Q: How can a helical minibinder cover a patch of nonpolar side chains and strand backbone with charged residues around it? The target is a bacterial GIY-YIG domain-containing protein.

Target sequence: MWLVYIVECADKSLYTGVTSDLEKRMAAHAAGKGAKYTKPRRPLILRYTETVASRGDALRREAAIKSLNRSGKLTLIDSYKQQAVSLT

Starting binder: SEEELADAYWRIILAMMDAMLNELKRAFKTLSGEERRRAFRRITRRFNRMMFAATERYERELERLAAQ

This is the structural model for those sequences.
């Protein structure tokens, strides 16, 4: 299983990543060994996750999300949040 | 402290993620076709609900800390 995720950094910027092991990836970010972008911008808030079965599909999805501007990423996060709520 | 709040938050997120991934792995092994797709949607949606609740709590705690 692969995870595509968005974290919000302390400066409110949005970082998109992909991993097969979120615990290892988040520990690397916390220890300052993660992405160069997030290292000086801790603490991080998880805003979006998507599980993908194949690595190839996960990488394509990551690229698609990275190509969105900030407004597009926020729209994706909001629709994801509303899906979690809408089943009542 | 801010670091302690962040550590607690990420411990909760990672624990919920691990539980979700274990459920998804079991569904993958035991189900197929549309039945598997429905299980995946149910499992991931439950995780999303819990993740948003934990994140809102964390944001409120960060706001309280910043107001001090």
């Amino acid at each position: 299983m692969w995870l595509v995720y968005i974290v919000e950094c302390a400066d409110k910027s949005l970082y998109t990543g992909v991993t097969s092991d979120l615990e290892k990836r988040m520990a690397a970010h916390a220890a300052g060994k993660g992405a160069k972008y997030t290292k000086p911008r801790r603490p991080l808030i998880l805003r979006y996750t998507e599980t993908v079965a194949s690595r190839g599909d996960a990488l394509r999805r990551e690229a698609a999300i990275k190509s969105l501007n900030r407004s597009g990423k926020l729209t994706l996060i909001d629709s994801y949040k509303q899906q979690a709520v809408s089943l009542t | 402290s801010e670091e302690e709040l962040a550590d607690a938050y990420w411990r909760i997120i990672l624990a919920m993620m691990d539980a979700m991934l274990n459920e998804l792995k079991r569904a993958f092994k035991t189900l197929s076709g549309e039945e598997r797709r429905r299980a995946f949607r149910r499992i991931t949606r439950r995780f999303n609900r819990m993740m948003f609740a934990a994140t809102e709590r964390y944001e409120r705690e960060l706001e309280r800390l910043a107001a001090q």

A: It has to bury nonpolar surface without leaving polar groups stranded. All structures and outcomes here are model predictions, not experimental results. Each trial edits the binder and is compared with the baseline, the best design so far; only improvements carry forward.

Q: True or false: I13F+R49Y strengthens binding.

A: False; predicted binding gets far weaker. Binder I13 on helix 1 grazes target L46, and binder R49 on helix 2 rests against target A84. The variant has no reliable placement. The rings may crowd the interface, but neither can be blamed alone.

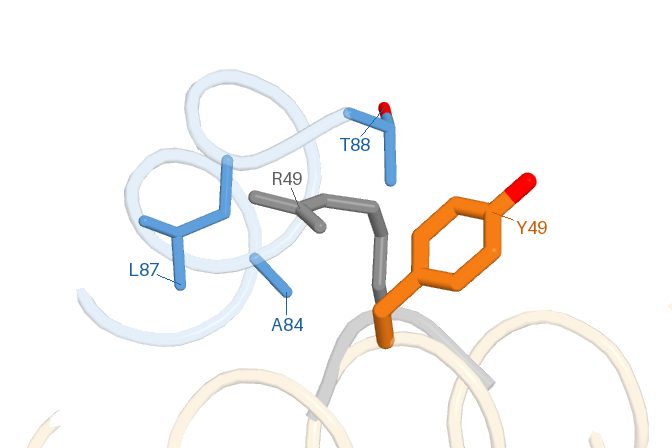
R49Y, with the old side chain gray, the new one orange, and target A84, L87 and T88 blue. Here and below, any dashes link polar atoms that lie close in one sampled model; the text counts only contacts that most of the models share.

Q: Any binding penalty from Y9L?

A: Yes, a large predicted penalty. On helix 1, binder Y9 lies against target I45 and hydrogen-bonds to the backbone of target L46. With leucine, no dependable complex emerges, perhaps because its branched shape fits poorly.

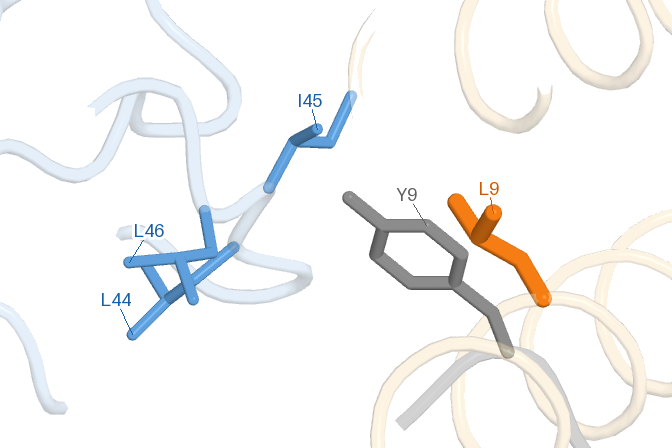
Y9L beside target L44, I45 and L46.

Q: How does F52Q affect affinity?

A: No discernible effect is predicted. Binder F52 on helix 2 contacts target Y80, K81 and A84. Glutamine keeps only Y80 but hydrogen-bonds to its backbone, which may offset the lost packing. The baseline stays.

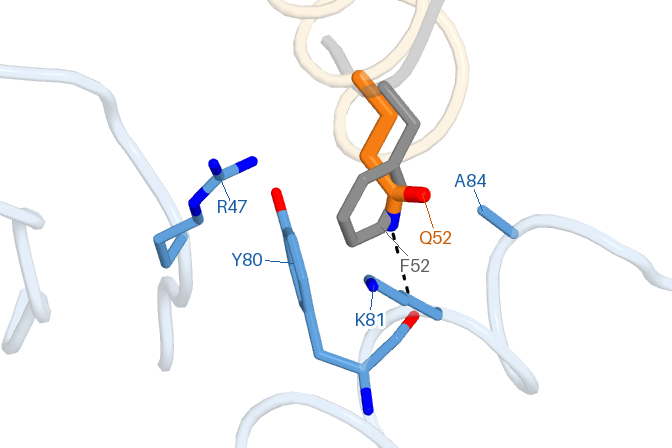
F52Q with target R47, Y80, K81 and A84.

Q: What is the expected outcome of L14E+R45S?

A: Binding is likely impaired. Binder L14 on helix 1 nestles against target L22, E23 and M26, while binder R45 on helix 2 skims target Q83 and A84. Neither replacement holds a contact, and binder M17 loses target L22. Glutamate may be repelled by target E23, though the edits aren't separated.

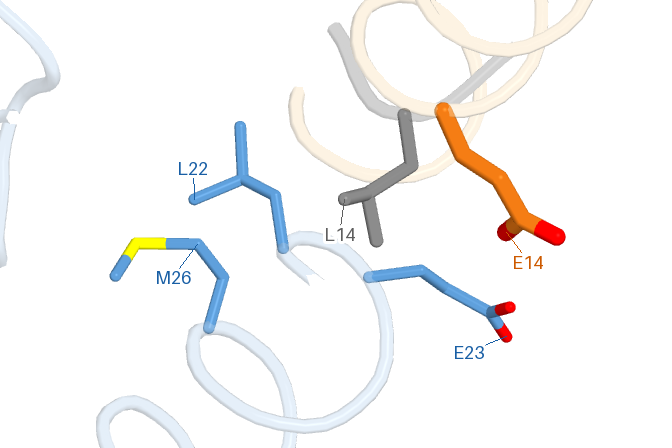
L14E near target L22, E23 and M26.

Q: Is binding lost with R45I?

A: No, it's predicted to be preserved. The new isoleucine reaches target L87, while binder F40 loses target M1. The arginine seems dispensable, but without a gain the edit is dropped.

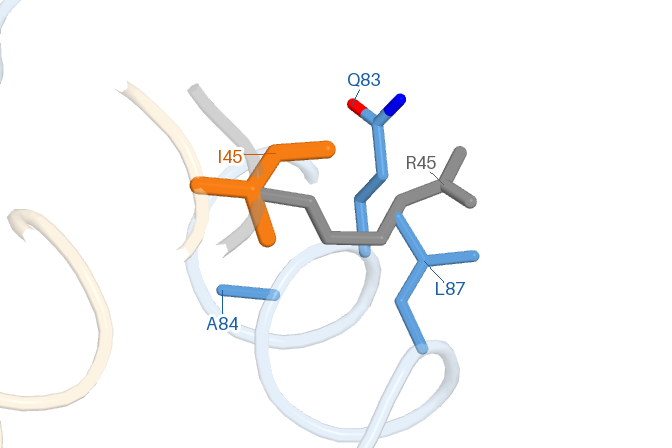
R45I with target Q83, A84 and L87.

Q: Does L14M give the target a stronger partner?

A: No, an equivalent one in the model. Methionine retains target M26 but not L22 or E23, and binder F40 picks up target T51. Another nonpolar side chain is apparently tolerated here.

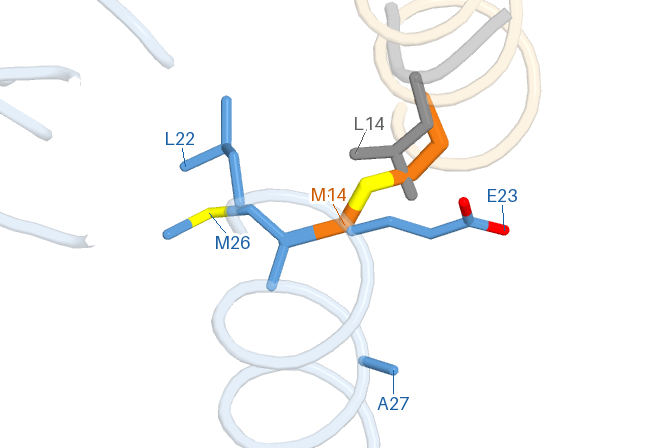
L14M beside target L22, E23, M26 and A27.

Q: True or false: Y9F strengthens binding.

A: False; computed binding is much weaker. Removing the hydroxyl eliminates the hydrogen bond to target L46, and the ring no longer stays against target I45. An untethered ring may sit poorly here.

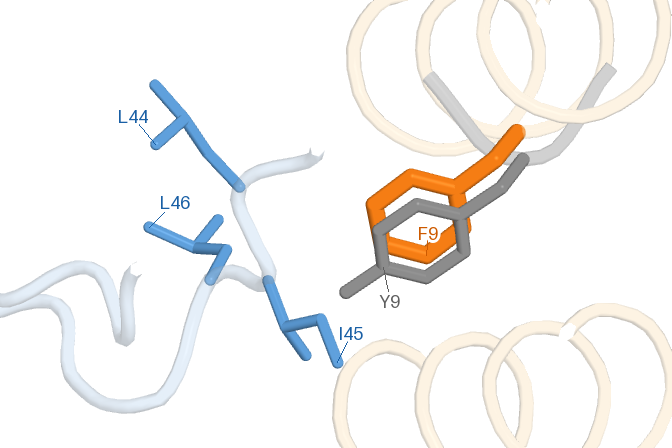
Y9F with target L44, I45 and L46.

Q: Any binding penalty from T55I?

A: Yes, a heavy one is predicted. Binder T55 on helix 2 only brushes target I45, L46 and R47, yet the variant cannot be placed with confidence. Space may be tight, but those light contacts don't explain so large a loss.

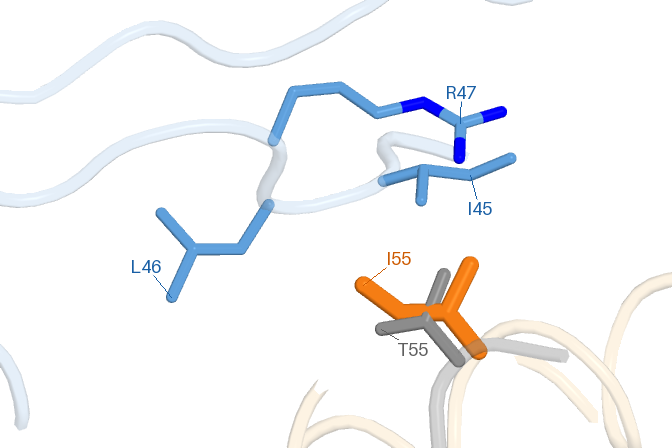
T55I near target I45, L46 and R47.

Q: What does R36A do to affinity?

A: Nothing discernible in the prediction. Neither side chain at this helix 2 position keeps contact with the target, which probably explains the indifference.

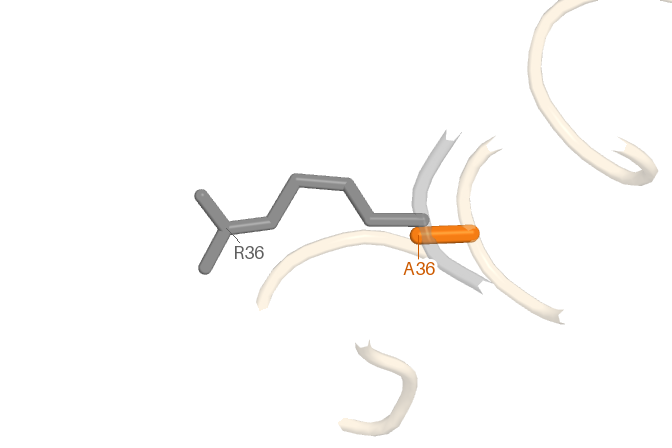
R36A, with no target residue near enough to draw.

Q: What is expected of Y9V relative to the baseline?

A: Binding is likely much impaired, and no trustworthy arrangement emerges. Valine is short and branches near the backbone, so it may fail to reach target I45 and may unsettle the binder's helix.

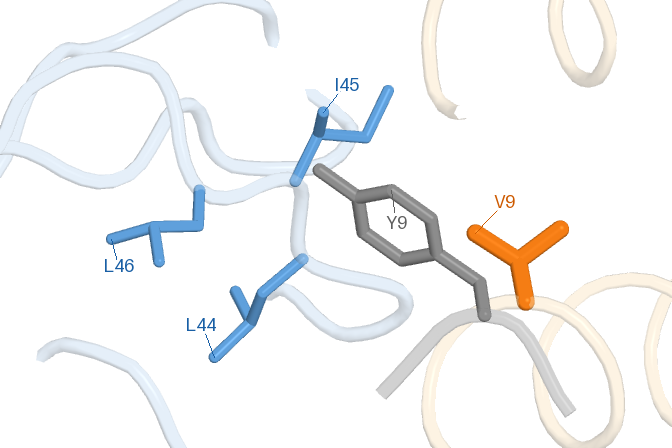
Y9V alongside target L44, I45 and L46.

Q: Is binding lost with Y9W?

A: Yes, predicted binding declines sharply, leaving the binder's placement uncertain. The bulky, rigid indole may not fit where tyrosine meets target I45 and L46.

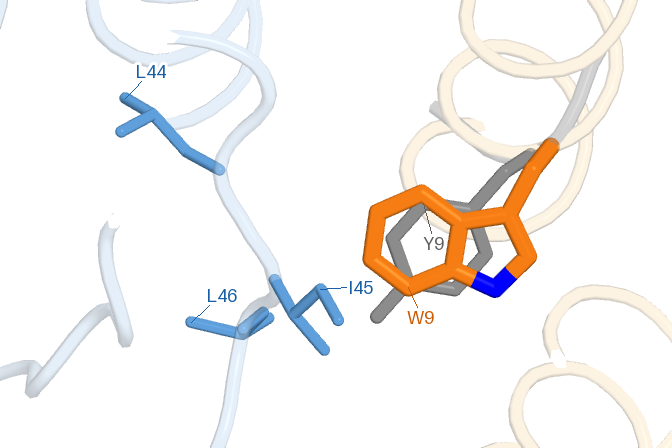
Y9W near target L44, I45 and L46.

Q: Does Y9M make a stronger partner than the baseline?

A: Yes, a stronger one is predicted, and Y9M joins the baseline. Methionine lacks tyrosine's hydrogen bond and only grazes target L44 and I45, so that bond isn't essential. Elsewhere, binder M17 gains target E23 and M26 as binder L14 loses them; binder F40 gains target T51, and binder W10 loses target L46. A flexible, unbranched chain may let the interface resettle where branched chains and the substitute rings cannot. Its own contacts don't explain the gain.

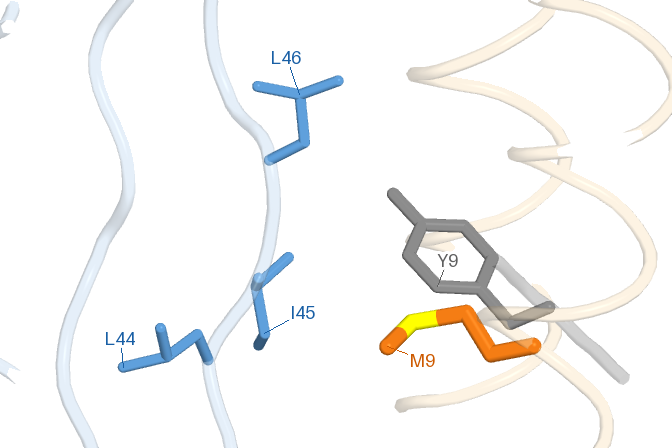
Y9M beside target L44, I45 and L46.

Q: True or false: T44Q strengthens binding.

A: False; modelled binding weakens. Binder T44 on helix 2 sits against target T49 and E50 and hydrogen-bonds to target T51. Glutamine merely skims E50 and T51, and binder F40 also loses target T51. A salt bridge from binder E56 to target K81 doesn't make up the difference. Threonine's short reach probably suits this strand better.

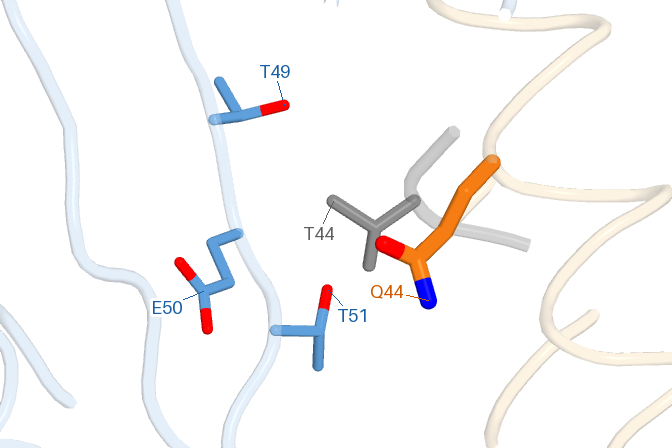
T44Q with target T49, E50 and T51.

Q: Any binding penalty from M51S+E59Q?

A: Yes, a severe predicted penalty, with no reliable complex. On helix 2, binder M51 covers target L46, R47 and Y48, and binder E59 forms a salt bridge with target R47. Serine removes nonpolar bulk and glutamine removes the charge; either or both could matter.

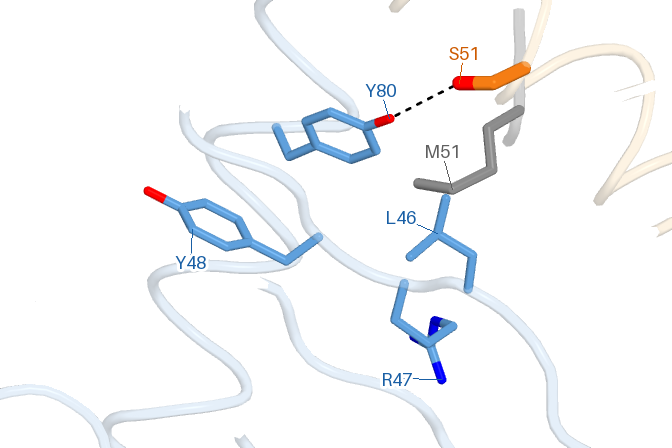
M51S near target L46, R47, Y48 and Y80.

Q: How does A6Y+D18S affect affinity?

A: Predicted affinity increases greatly, and both helix 1 edits enter the baseline. Binder A6 hardly reaches target P43, whereas tyrosine lies against target P43 and L44 and hydrogen-bonds to the backbone of target A30. Binder D18 puts a negative charge near target E23; neutral serine just brushes that residue, presumably easing repulsion. Binder L14 also gains target M26 and A27, and binder F28 gains target A53. Neither edit can be credited alone.

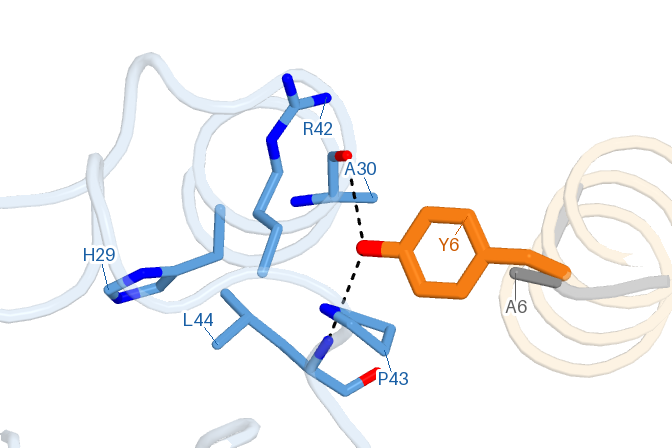
A6Y with target H29, A30, R42, P43 and L44.

Q: What is the expected outcome of M17K+Y58N?

A: Binding is likely far poorer than the baseline's, with no credible placement. Binder M17 on helix 1 contacts target L22, E23 and M26, and binder Y58 on helix 2 covers target I45. Lysine may bury a charge among nonpolar groups despite the nearby glutamate, while asparagine gives up the ring's surface. Their shares of the loss are unknown.

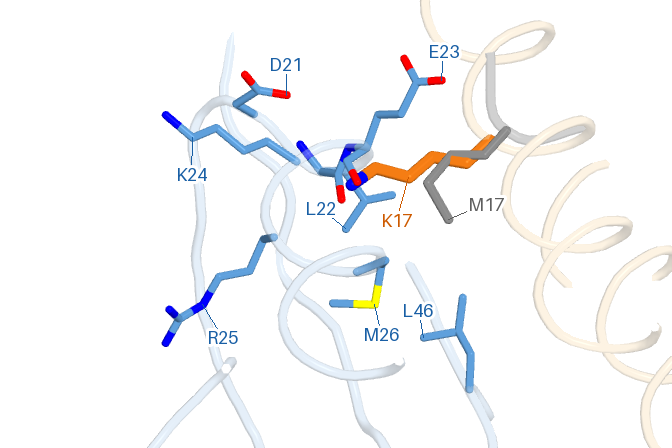
M17K, overlaid on the earlier design's pose, with target L22, E23, M26 and their neighbours.

Q: Which design is best overall?

A: The one carrying A6Y+Y9M+D18S. It is predicted to bind far better than the start, with a confidently modelled interface.

Final binder: SEEELYDAMWRIILAMMSAMLNELKRAFKTLSGEERRRAFRRITRRFNRMMFAATERYERELERLAAQ

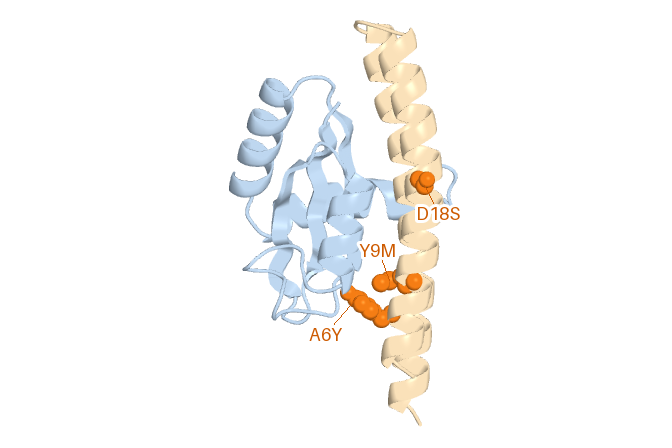
The final complex, with the target pale blue, the binder pale orange, and side chains changed from the start as orange spheres.

Q: What does this target want from a binder?

A: The predictions favor nonpolar coverage anchored by hydrogen bonds. On helix 1, aromatic donors at binder Y6 and W10 reach the backbone of target A30 and L44, while nonpolar L14 and M17 cover the helix around target M26. Flexible methionine does best at binder position 9, and neutral S18, tested only with Y6, appears to suit target E23.

On helix 2, they favor short, polar T44 against target T51, with binder N48 bonding to target T49. Binder F47 and M51 cover target L46, binder Y58 covers target I45, and acidic binder E59 pairs with target R47. Binder positions 36, 45 and 52 tolerate the single edits tried.

They disfavor leucine, valine, phenylalanine or tryptophan at binder position 9, glutamine at 44 and isoleucine at 55. Paired edits also warn, less specifically, against rings at 13 and 49, charges at 14 or 17, and stripping bulk from 51 and 58 or charge from 59.